The target is a CoA-binding domain-containing protein from Pseudomonadota.

Target sequence: MTDQTSNKDLTAILTTNRRIALVGASAKPDRPSYGVMKFLLNHGYEVIPVNPTLAGTEIHGRRVVATLAEAAPFDMLDLFRRPTEVLAPVREAIQLGAKTIWMQLGVINEDAAHEAENAGLTVIMNRCPAIEIPRLHISGPTP

Starting minibinder sequence: QEEELSESEKLAYVAAYAIARYLNDKDGAEYFKKQFKEENDEDLYIAFGQMILAALMAENGEEYNYDDDDEEEEPMSLEELEEKLKEYFKNQ

Structure prediction before any mutation:
């Protein structure tokens, strides 16, 4: 139920997964994905914001794409979505060859997690990399 | 004592302590306080506060709405966010 990922495994994920497709991207400064995207970019991650409504605009200088397929290939799917809405993007990320599904704080969907794990992906739930990176003293992805 | 924090700075510190308490990690609190002082990034600390709230909502069977498409935006005021966080932590 709760995420049991060790600090060692979290560190490995956050140092090896450089390219992140961020679903739930927002241009509104008061939305969590806005600040977290800025944090990740400042720590050397390549973040591709995904939002059909904002496609063609920019968030933090990055062009927004309409679909997850347009962000491919990517290492990590970072989900800022309601728990009831994560299954479809998780399934798509599996098909696109992602390594990691990362569901943000408050985002827990065991069915989606089991599907991704059964497909060989690593799954993180109910965590935020902008909190874990400083807590674990990670400087960013390795080149 | 004009070195007291602005309202934005106070909320950033509340968010940092909320993160530390949620993670049960006192070193985390000091780290985030340093980061705020050096970066003064209000957007990030507001994001932290809301995400901790999202996690607390999930523990209570509630869903935080990460979509900004649902309606006209209804951004929680900084005061509202602080009050909700304090309530959840008090009921721990």
């Amino acid at each position: 139920m709760t995420d049991q990922t060790s600090n060692k495994d979290l560190t490995a994920i956050l140092t090896t997964n450089r390219r992140i497709a961020l679903v739930g991207a927002s241009a509104k400064p008061d939305r969590p994905s806005y600040g977290v995207m800025k944090f990740l970019l400042n720590h050397g991650y390549e973040v591709i914001p995904v939002n059909p409504t904002l496609a063609g605009t920019e968030i933090h200088g990055r062009r927004v794409v309409a679909t997850l397929a347009e962000a491919a290939p990517f290492d990590m799917l970072d989900l800022f979505r309601r728990p009831t809405e994560v299954l479809a993007p998780v399934r798509e990320a599996i098909q696109l060859g992602a390594k990691t599904i990362w569901m943000q704080l408050g985002v827990i969907n065991e069915d989606a997690a089991h599907e991704a794990e059964n497909a060989g992906l690593t799954v993180i739930m109910n965590r935020c990399p902008a909190i874990e990176i400083p807590r674990l003293h990670i400087s960013g992805p390795t080149p | 004592q004009e070195e007291e924090l602005s309202e934005s700075e106070k909320l950033a510190y509340v968010a940092a302590y909320a993160i530390a308490r949620y993670l049960n990690d006192k070193d985390g609190a000091e780290y985030f306080k340093k980061q705020f002082k050096e970066e003064n990034d209000e957007d990030l600390y507001i994001a932290f506060g809301q995400m901790i709230l999202a996690a607390l909502m999930a523990e209570n069977g509630e869903e935080y709405n990460y979509d900004d498409d649902d309606e006209e935006e209804e951004p929680m005021s900084l005061e509202e966010l602080e009050e909700k966080l304090k309530e959840y932590f008090k009921n721990q």

Every statement about binding here is a prediction drawn from a modeled interface, so structures and outcomes alike are computed rather than measured.

The first variant changes Ala55 to Met in the binder's third helix, where the alanine rests against the target's Leu105. Predicted affinity is essentially unchanged, and the starting design remains the best so far. Methionine meets the same leucine, so its extra length apparently finds little more to grip.

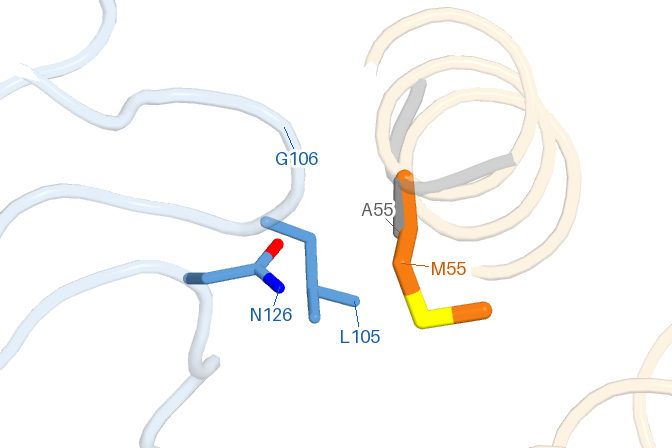
Ala55 to Met near the target's Leu105, Gly106 and Asn126, with the old side chain in gray, the new one in orange and target residues in blue. In every panel, a dashed line is a polar contact in that particular model; the text counts only contacts that most of the models share.

The next variant combines Leu44 to Met, Phe48 to Val and Tyr64 to Glu. In the third helix, Leu44 touches the target's Gly35 and Phe39, and Phe48 touches its Ala130 and Ile131. The loop residue Tyr64 lies on the target's Pro32. The combination is predicted to destabilize the complex severely and is discarded. No reliable binding arrangement emerges. Disturbing several nonpolar contacts at once may be too costly, though no single mutation can be blamed.

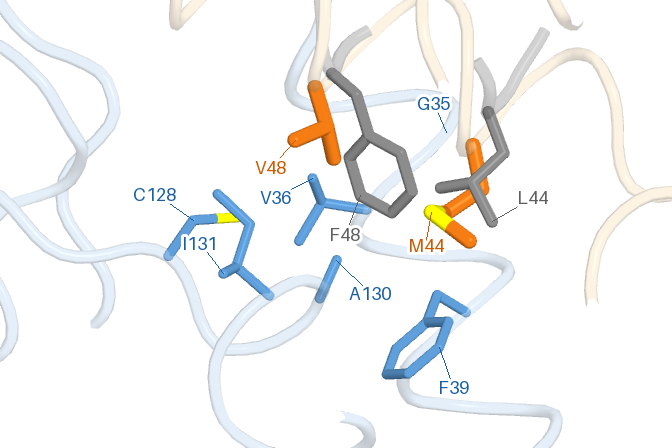
Leu44 to Met and Phe48 to Val, with the target's Gly35, Phe39, Ala130 and Ile131.

Tyr22 to Phe, Phe32 to Asn and Glu63 to Leu are tried together. Tyr22, in the first helix, only grazes the target's Leu105 and Asn126. Phe32, in the second, covers the target's Ile131 and Pro134, while the loop residue Glu63 lies against its Arg82 and Pro83. Predicted affinity is lower, so the starting design stays. The binder shifts, Phe22 and Asn32 make no lasting contact, and Leu63 keeps only the target's Pro83. Removing an aromatic ring from a nonpolar patch is a plausible cause, but it is not isolated.

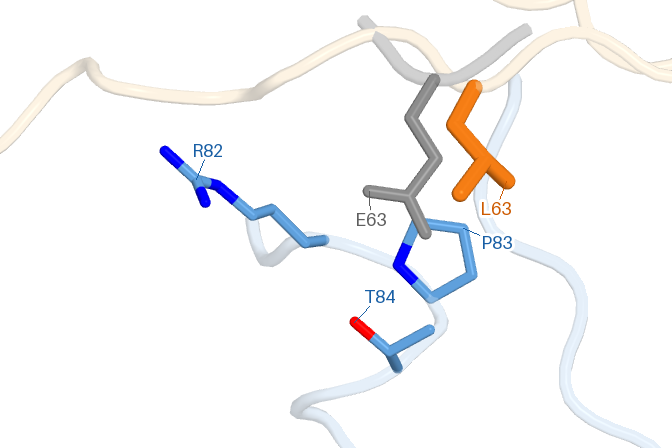
Glu63 to Leu beside the target's Arg82, Pro83 and Thr84.

Asp41 to Trp replaces a loop residue that forms a salt bridge with the target's Lys38. The mutation is expected to leave affinity about the same and is not kept. Tryptophan finds no stable partner, which suggests that the salt bridge contributes little, as is common for charge pairs exposed to water.

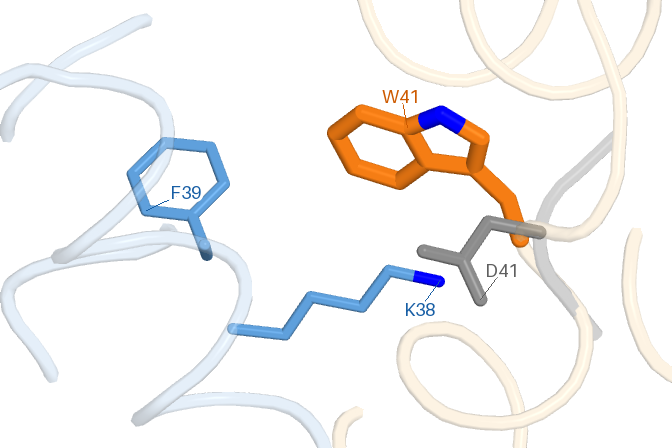
Asp41 to Trp near the target's Lys38 and Phe39.

Another variant joins Asp43 to Glu, Glu63 to Leu and Tyr64 to Phe. Asp43, in the third helix, touches the target's Tyr34, and the two loop residues contact its Arg82, Pro83 and Pro32. Predicted affinity barely moves, and the mutations are left behind. The longer Glu43 adds contact with the target's Pro29 and a salt bridge to its Lys38. Leu63 retains the target's Pro83, and Phe64 its Pro32. These changes may be individually minor or may offset one another.

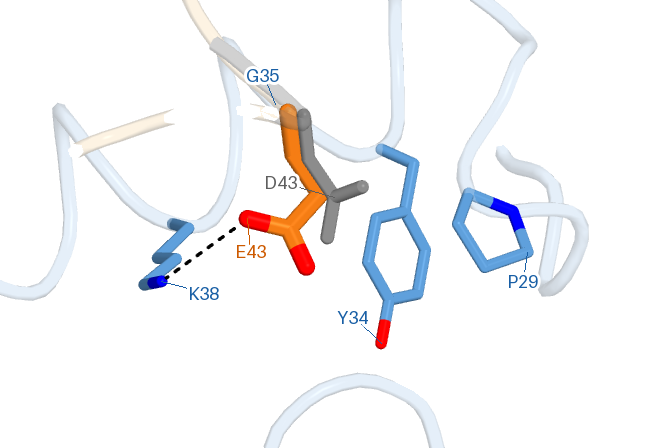
Asp43 to Glu with the target's Pro29, Tyr34, Gly35 and Lys38.

Pro75 to Tyr alters a loop position that sits against the target's Asp30. The complex is predicted to be about as stable as before, so proline stays. Tyrosine merely brushes the aspartate, and the binder's Gln50 loses its hydrogen bond to that residue's backbone. Neither contact appears to matter much.

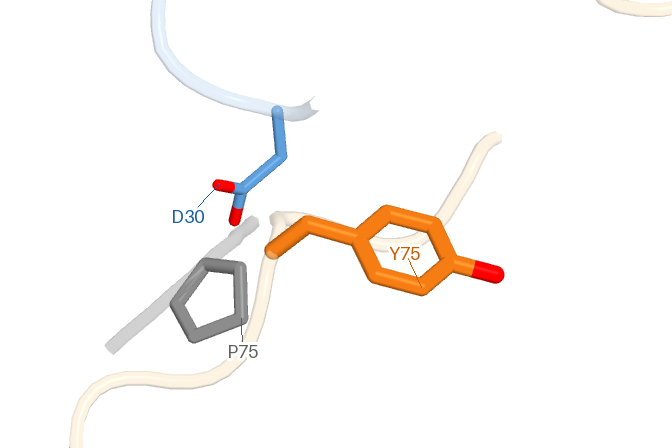
Pro75 to Tyr beside the target's Asp30.

Tyr31 to Glu comes with Glu72 to Asp and Phe89 to Lys. Tyr31, in the second helix, leans on the target's Pro134, whereas Glu72 in the loop and Phe89 in the fourth helix have no regular partner. Predicted affinity is similar, and the starting design stands. None of the new residues engages the target, and the binder's Phe32 loses its contacts too. New hydrogen bonds from the binder's Gln50 to the target's Arg31, and from Glu63 to the backbone of the target's Thr84, may compensate.

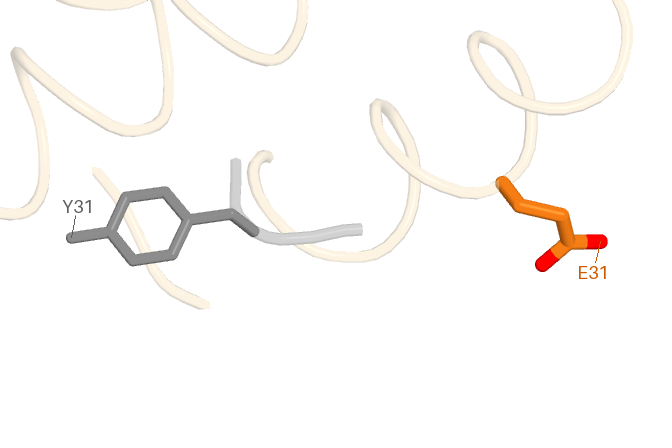
Tyr31 to Glu, with the old binder laid onto the new pose and no target residue close enough to be drawn.

Ala47 to Gly, Phe48 to Ala and Gln50 to Met all fall in the third helix. Ala47 and Gln50 touch the target's Pro32, Gln50 also hydrogen-bonds to the backbone of its Asp30, and Phe48 covers its Ala130 and Ile131. The set is expected to reduce affinity and is dropped. The binder moves: Gly47 hardly reaches the target, Ala48 has no steady contact, and Met50 keeps only the proline. The binder's Tyr31 and Phe32 also come away. Lost nonpolar packing probably contributes, and glycine may loosen the helix.

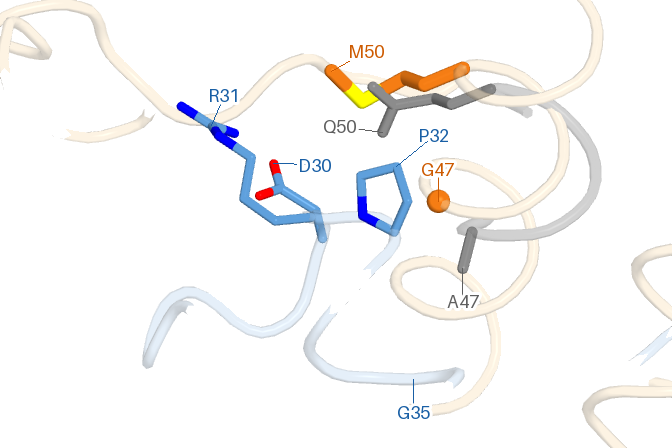
Gln50 to Met and Ala47 to Gly, with the target's Asp30, Arg31, Pro32 and Gly35.

Glu63 to Thr, on its own, shortens the loop side chain lying against the target's Arg82 and Pro83. No appreciable change in affinity is predicted, and glutamate is retained. Threonine still touches the arginine. Together with the neutral variant containing Leu63, this suggests that the position does not require a negative charge.

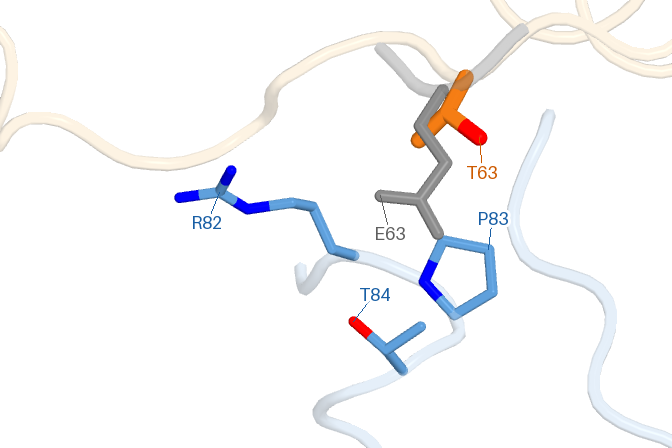
Glu63 to Thr beside the target's Arg82, Pro83 and Thr84.

Asp67 to Tyr replaces a loop residue that pairs with the target's Arg81 but also lies near its negatively charged Glu85. Predicted affinity holds level, so the starting design remains. The ring spreads over the target's Phe80, Arg81, Arg82 and Val107. However, the salt bridge is gone, as is a backbone hydrogen bond from the binder's Asn65 to the target's Arg31. The loop seems to trade one set of interactions for another of similar worth.

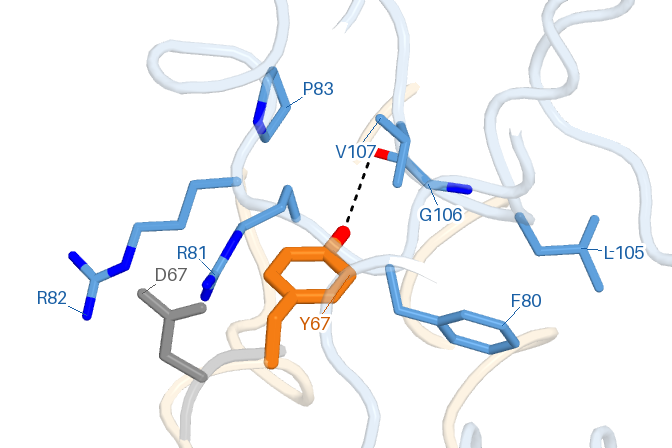
Asp67 to Tyr among the target's Phe80, Arg81, Arg82 and Val107.

Asp25 to Ser, Ile52 to Tyr and Ala54 to Met change residues that scarcely reach the target. The loop residue Asp25 is near the target's Arg135. In the third helix, Ile52 is near the target's Leu105 and Ile131, and Ala54 near its Leu105 and Gly106. Predicted affinity is far lower, and the variant is rejected. The model cannot place the binder with confidence. The two larger side chains may crowd the interface or the binder's own fold, but their effects cannot be separated from that of Ser25.

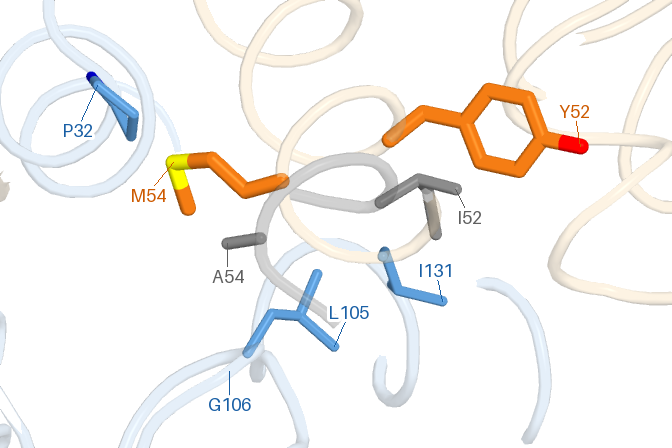
Ala54 to Met and Ile52 to Tyr, with the target's Pro32, Leu105, Gly106 and Ile131.

Leu23 to Arg, Tyr31 to Asn and Ala55 to Met involve each of the first three helices. The original residues lie against the target's Ile131, Pro134 and Leu105, respectively. This variant is expected to enhance affinity and becomes the best design so far, with all three mutations carried forward. Arg23 hydrogen-bonds to the backbone of the target's Asn126 and lies along its Arg127, despite their shared charge. Asn31 hydrogen-bonds to the target's His137 and Arg135 backbone, while Met55 stays on its Leu105. Since Met55 alone was neutral, the gain probably involves the new polar contacts, although neither Arg23 nor Asn31 is introduced alone.

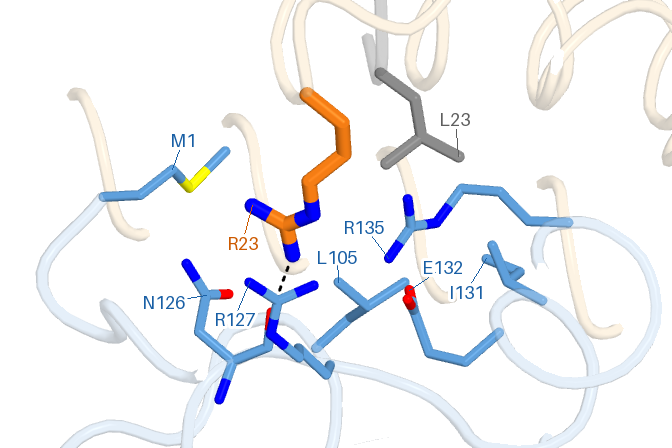
Leu23 to Arg with the target's Asn126, Arg127, Ile131, Glu132 and Arg135.

Arg23 to Glu then reverses the charge of the side chain that reaches the target's Asn126 backbone and Arg127. The mutation is predicted to destabilize the complex, so arginine stays. Glu23 does form a salt bridge with the target's Arg127, but it cannot donate a hydrogen bond to a backbone carbonyl. The binder's Asn31 also loses its bond to the target's Arg135 backbone. These hydrogen bonds appear to be worth more than the charge pairing.

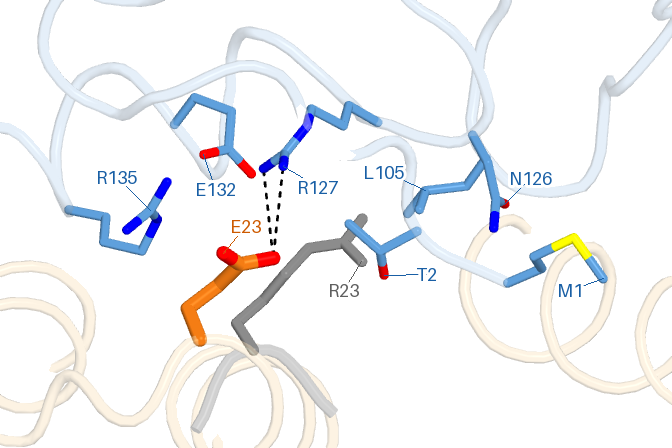
Arg23 to Glu with the target's Asn126, Arg127, Glu132 and Arg135.

Ile52 to Val trims a third-helix residue that only skims the target's Leu105 and Ile131. Predicted affinity is comparable, and the best design so far is unchanged. Valine still brushes the leucine, so the missing methyl group seems to have done little for the interface.

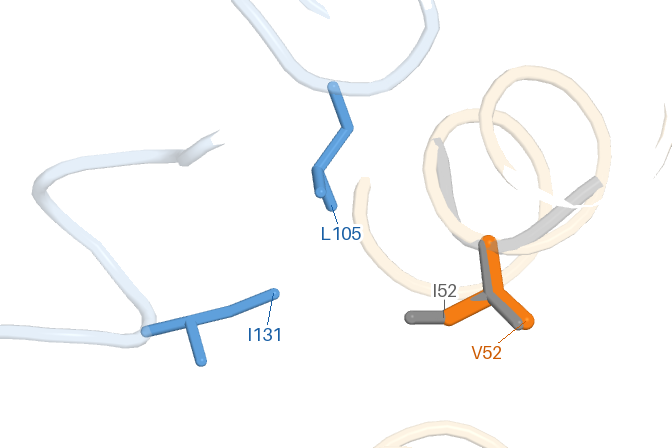
Ile52 to Val near the target's Leu105 and Ile131.

Ala54 to Thr slightly enlarges a residue of the same helix that is in faint contact with the target's Leu105 and Gly106. It is expected to reduce affinity sharply and is not adopted. Threonine has the same faint contacts. Elsewhere the binder's Glu63 loses the salt bridge to the target's Arg82 and the hydrogen bond to its Thr84 that it makes in the best design so far, while other contacts form. These shifts do not readily explain so large a loss. Space may be tight here, which would also fit the variant containing Met54, and branched threonine suits a helix less well than alanine.

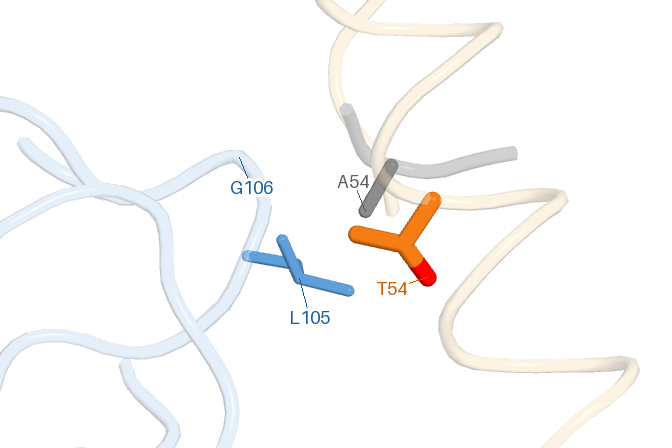
Ala54 to Thr beside the target's Leu105 and Gly106.

Phe48 to Ala returns alongside Met51 to Lys and Glu63 to Met. Phe48 covers the target's Ala130 and Ile131, and Met51, a helical turn away, reaches its Pro32, Val36, Leu105 and Cys128. Glu63 engages the target's Arg82, Pro83 and Thr84. Predicted affinity falls steeply, and the variant is set aside. No dependable complex is modeled. Placing a charge among nonpolar residues while removing the neighboring ring is a likely cause, though the mutations are not separated.

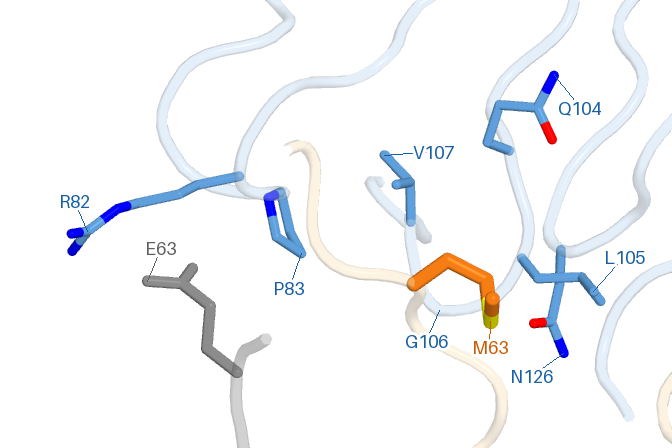
Glu63 to Met, with the variant laid onto the earlier design's pose, near the target's Arg82, Pro83, Gly106 and Val107.

Met51 to Gly removes the side chain that contacts the target's Pro32, Val36, Leu105 and Cys128. Predicted affinity is higher, and Gly51 joins the best design so far. Glycine itself only just reaches the target's Leu105, but the binder's Asp43 now rests on the target's Lys38, and Ala47 on its Gly35. Methionine may have been too bulky for the helix to settle closely, which would also make lysine a poor fit.

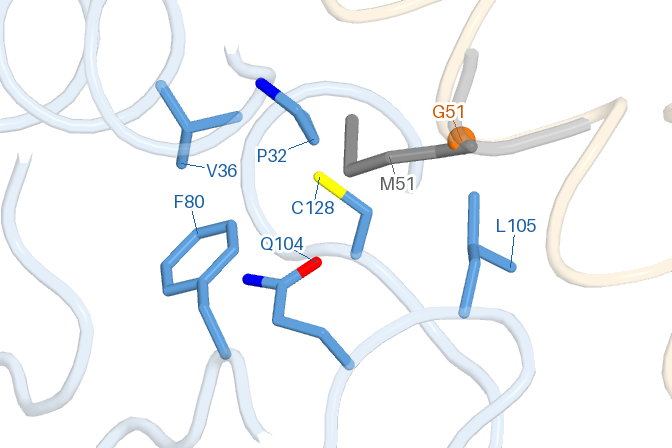
Met51 to Gly with the target's Pro32, Val36, Leu105 and Cys128.

Leu11 to Ile, Asn65 to Asp and Glu83 to Ala are made together. Leu11 in the first helix and Glu83 in the fourth have no consistent target contact. The loop residue Asn65 hydrogen-bonds to the target's Arg31 through its backbone, and both bonds to and lies against the target's Arg82. The variant is predicted to destabilize the complex greatly and is not kept. Asp65 preserves the backbone bond but loses the arginine at 82, despite their opposite charges. That loss may matter, as may effects of the other mutations on the binder's fold.

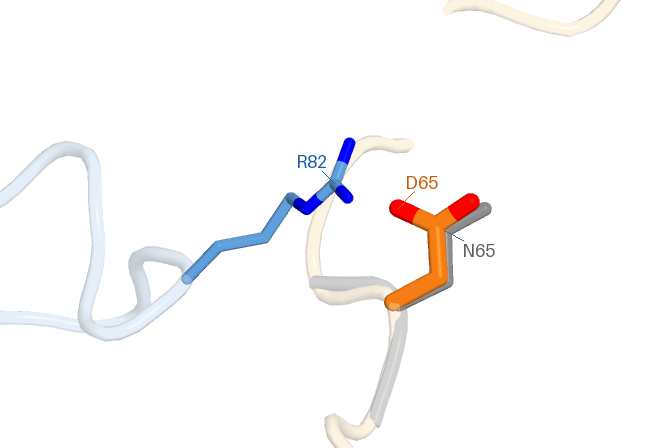
Asn65 to Asp beside the target's Arg82.

Ala15 to Thr and Ala16 to Glu accompany Asp68 to Glu. Neither alanine, both in the first helix, regularly touches the target. The loop residue Asp68 hydrogen-bonds to the target's Ser26 and, through its backbone, to Lys28. Predicted affinity is much lower, so the mutations are discarded. Glu68 keeps the serine but loses the bond to the lysine, and Thr15 and Glu16 find no partners. The binder's Arg23 and Asn31 lose their bonds to the target's Asn126 and Arg135 backbones. Larger residues in the first helix may disturb its seating, although the loop mutation could contribute too.

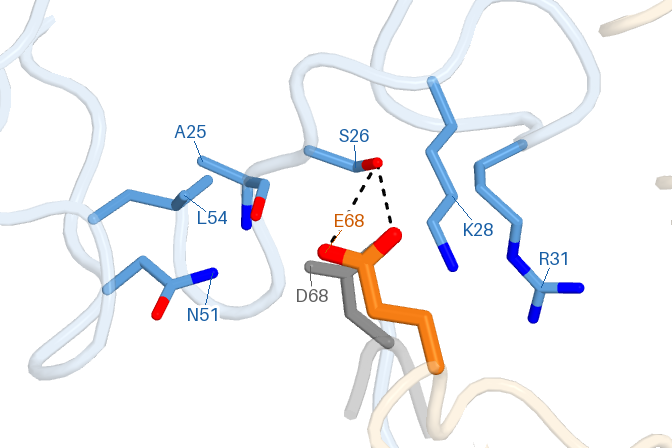
Asp68 to Glu with the target's Ser26, Lys28 and Arg31.

The best design overall carries Leu23 to Arg, Tyr31 to Asn, Met51 to Gly and Ala55 to Met. Its predicted affinity is far higher than that of the starting design, and its interface is modeled with confidence.

Final sequence: QEEELSESEKLAYVAAYAIARYRNDKDGAENFKKQFKEENDEDLYIAFGQGILAMLMAENGEEYNYDDDDEEEEPMSLEELEEKLKEYFKNQ

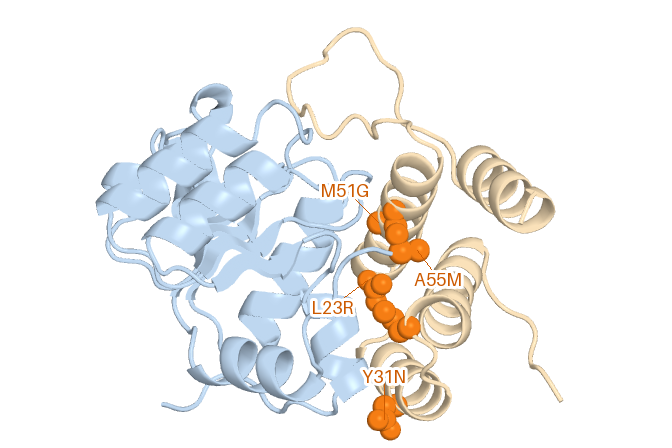
The final complex, with the target in pale blue, the binder in pale orange and the side chains that differ from the start as orange spheres.

Against this target, the predictions favor a binder whose third helix lies close to the surface, with small residues at Gly51 and Ala54 near the target's Leu105. Nonpolar side chains complete this face: Leu44 on the target's Phe39, and Ile19, Phe32 and Phe48 around its Ile131. Every variant that shrinks Phe48 has lower predicted affinity, though always with other mutations present. Beside this patch, hydrogen-bond donors are favored, with Arg23 reaching the target's Asn126 backbone and Asn31, which arrived with it, reaching the Arg135 backbone.

In the binder's long loop, the favored design keeps Asn65 on the target's Arg82 and Asp68 on its Ser26 and Lys28. Tyr66 fits among the target's Pro32, Phe80, Arg81 and Val107, although its importance is untested. Binder positions 41, 55, 63, 67 and 75 each tolerate a substitution with little predicted effect. The predictions argue against added bulk at 54, a long side chain at 51, loss of the ring at 48, and choosing an acidic residue at 23 merely because a target arginine is nearby.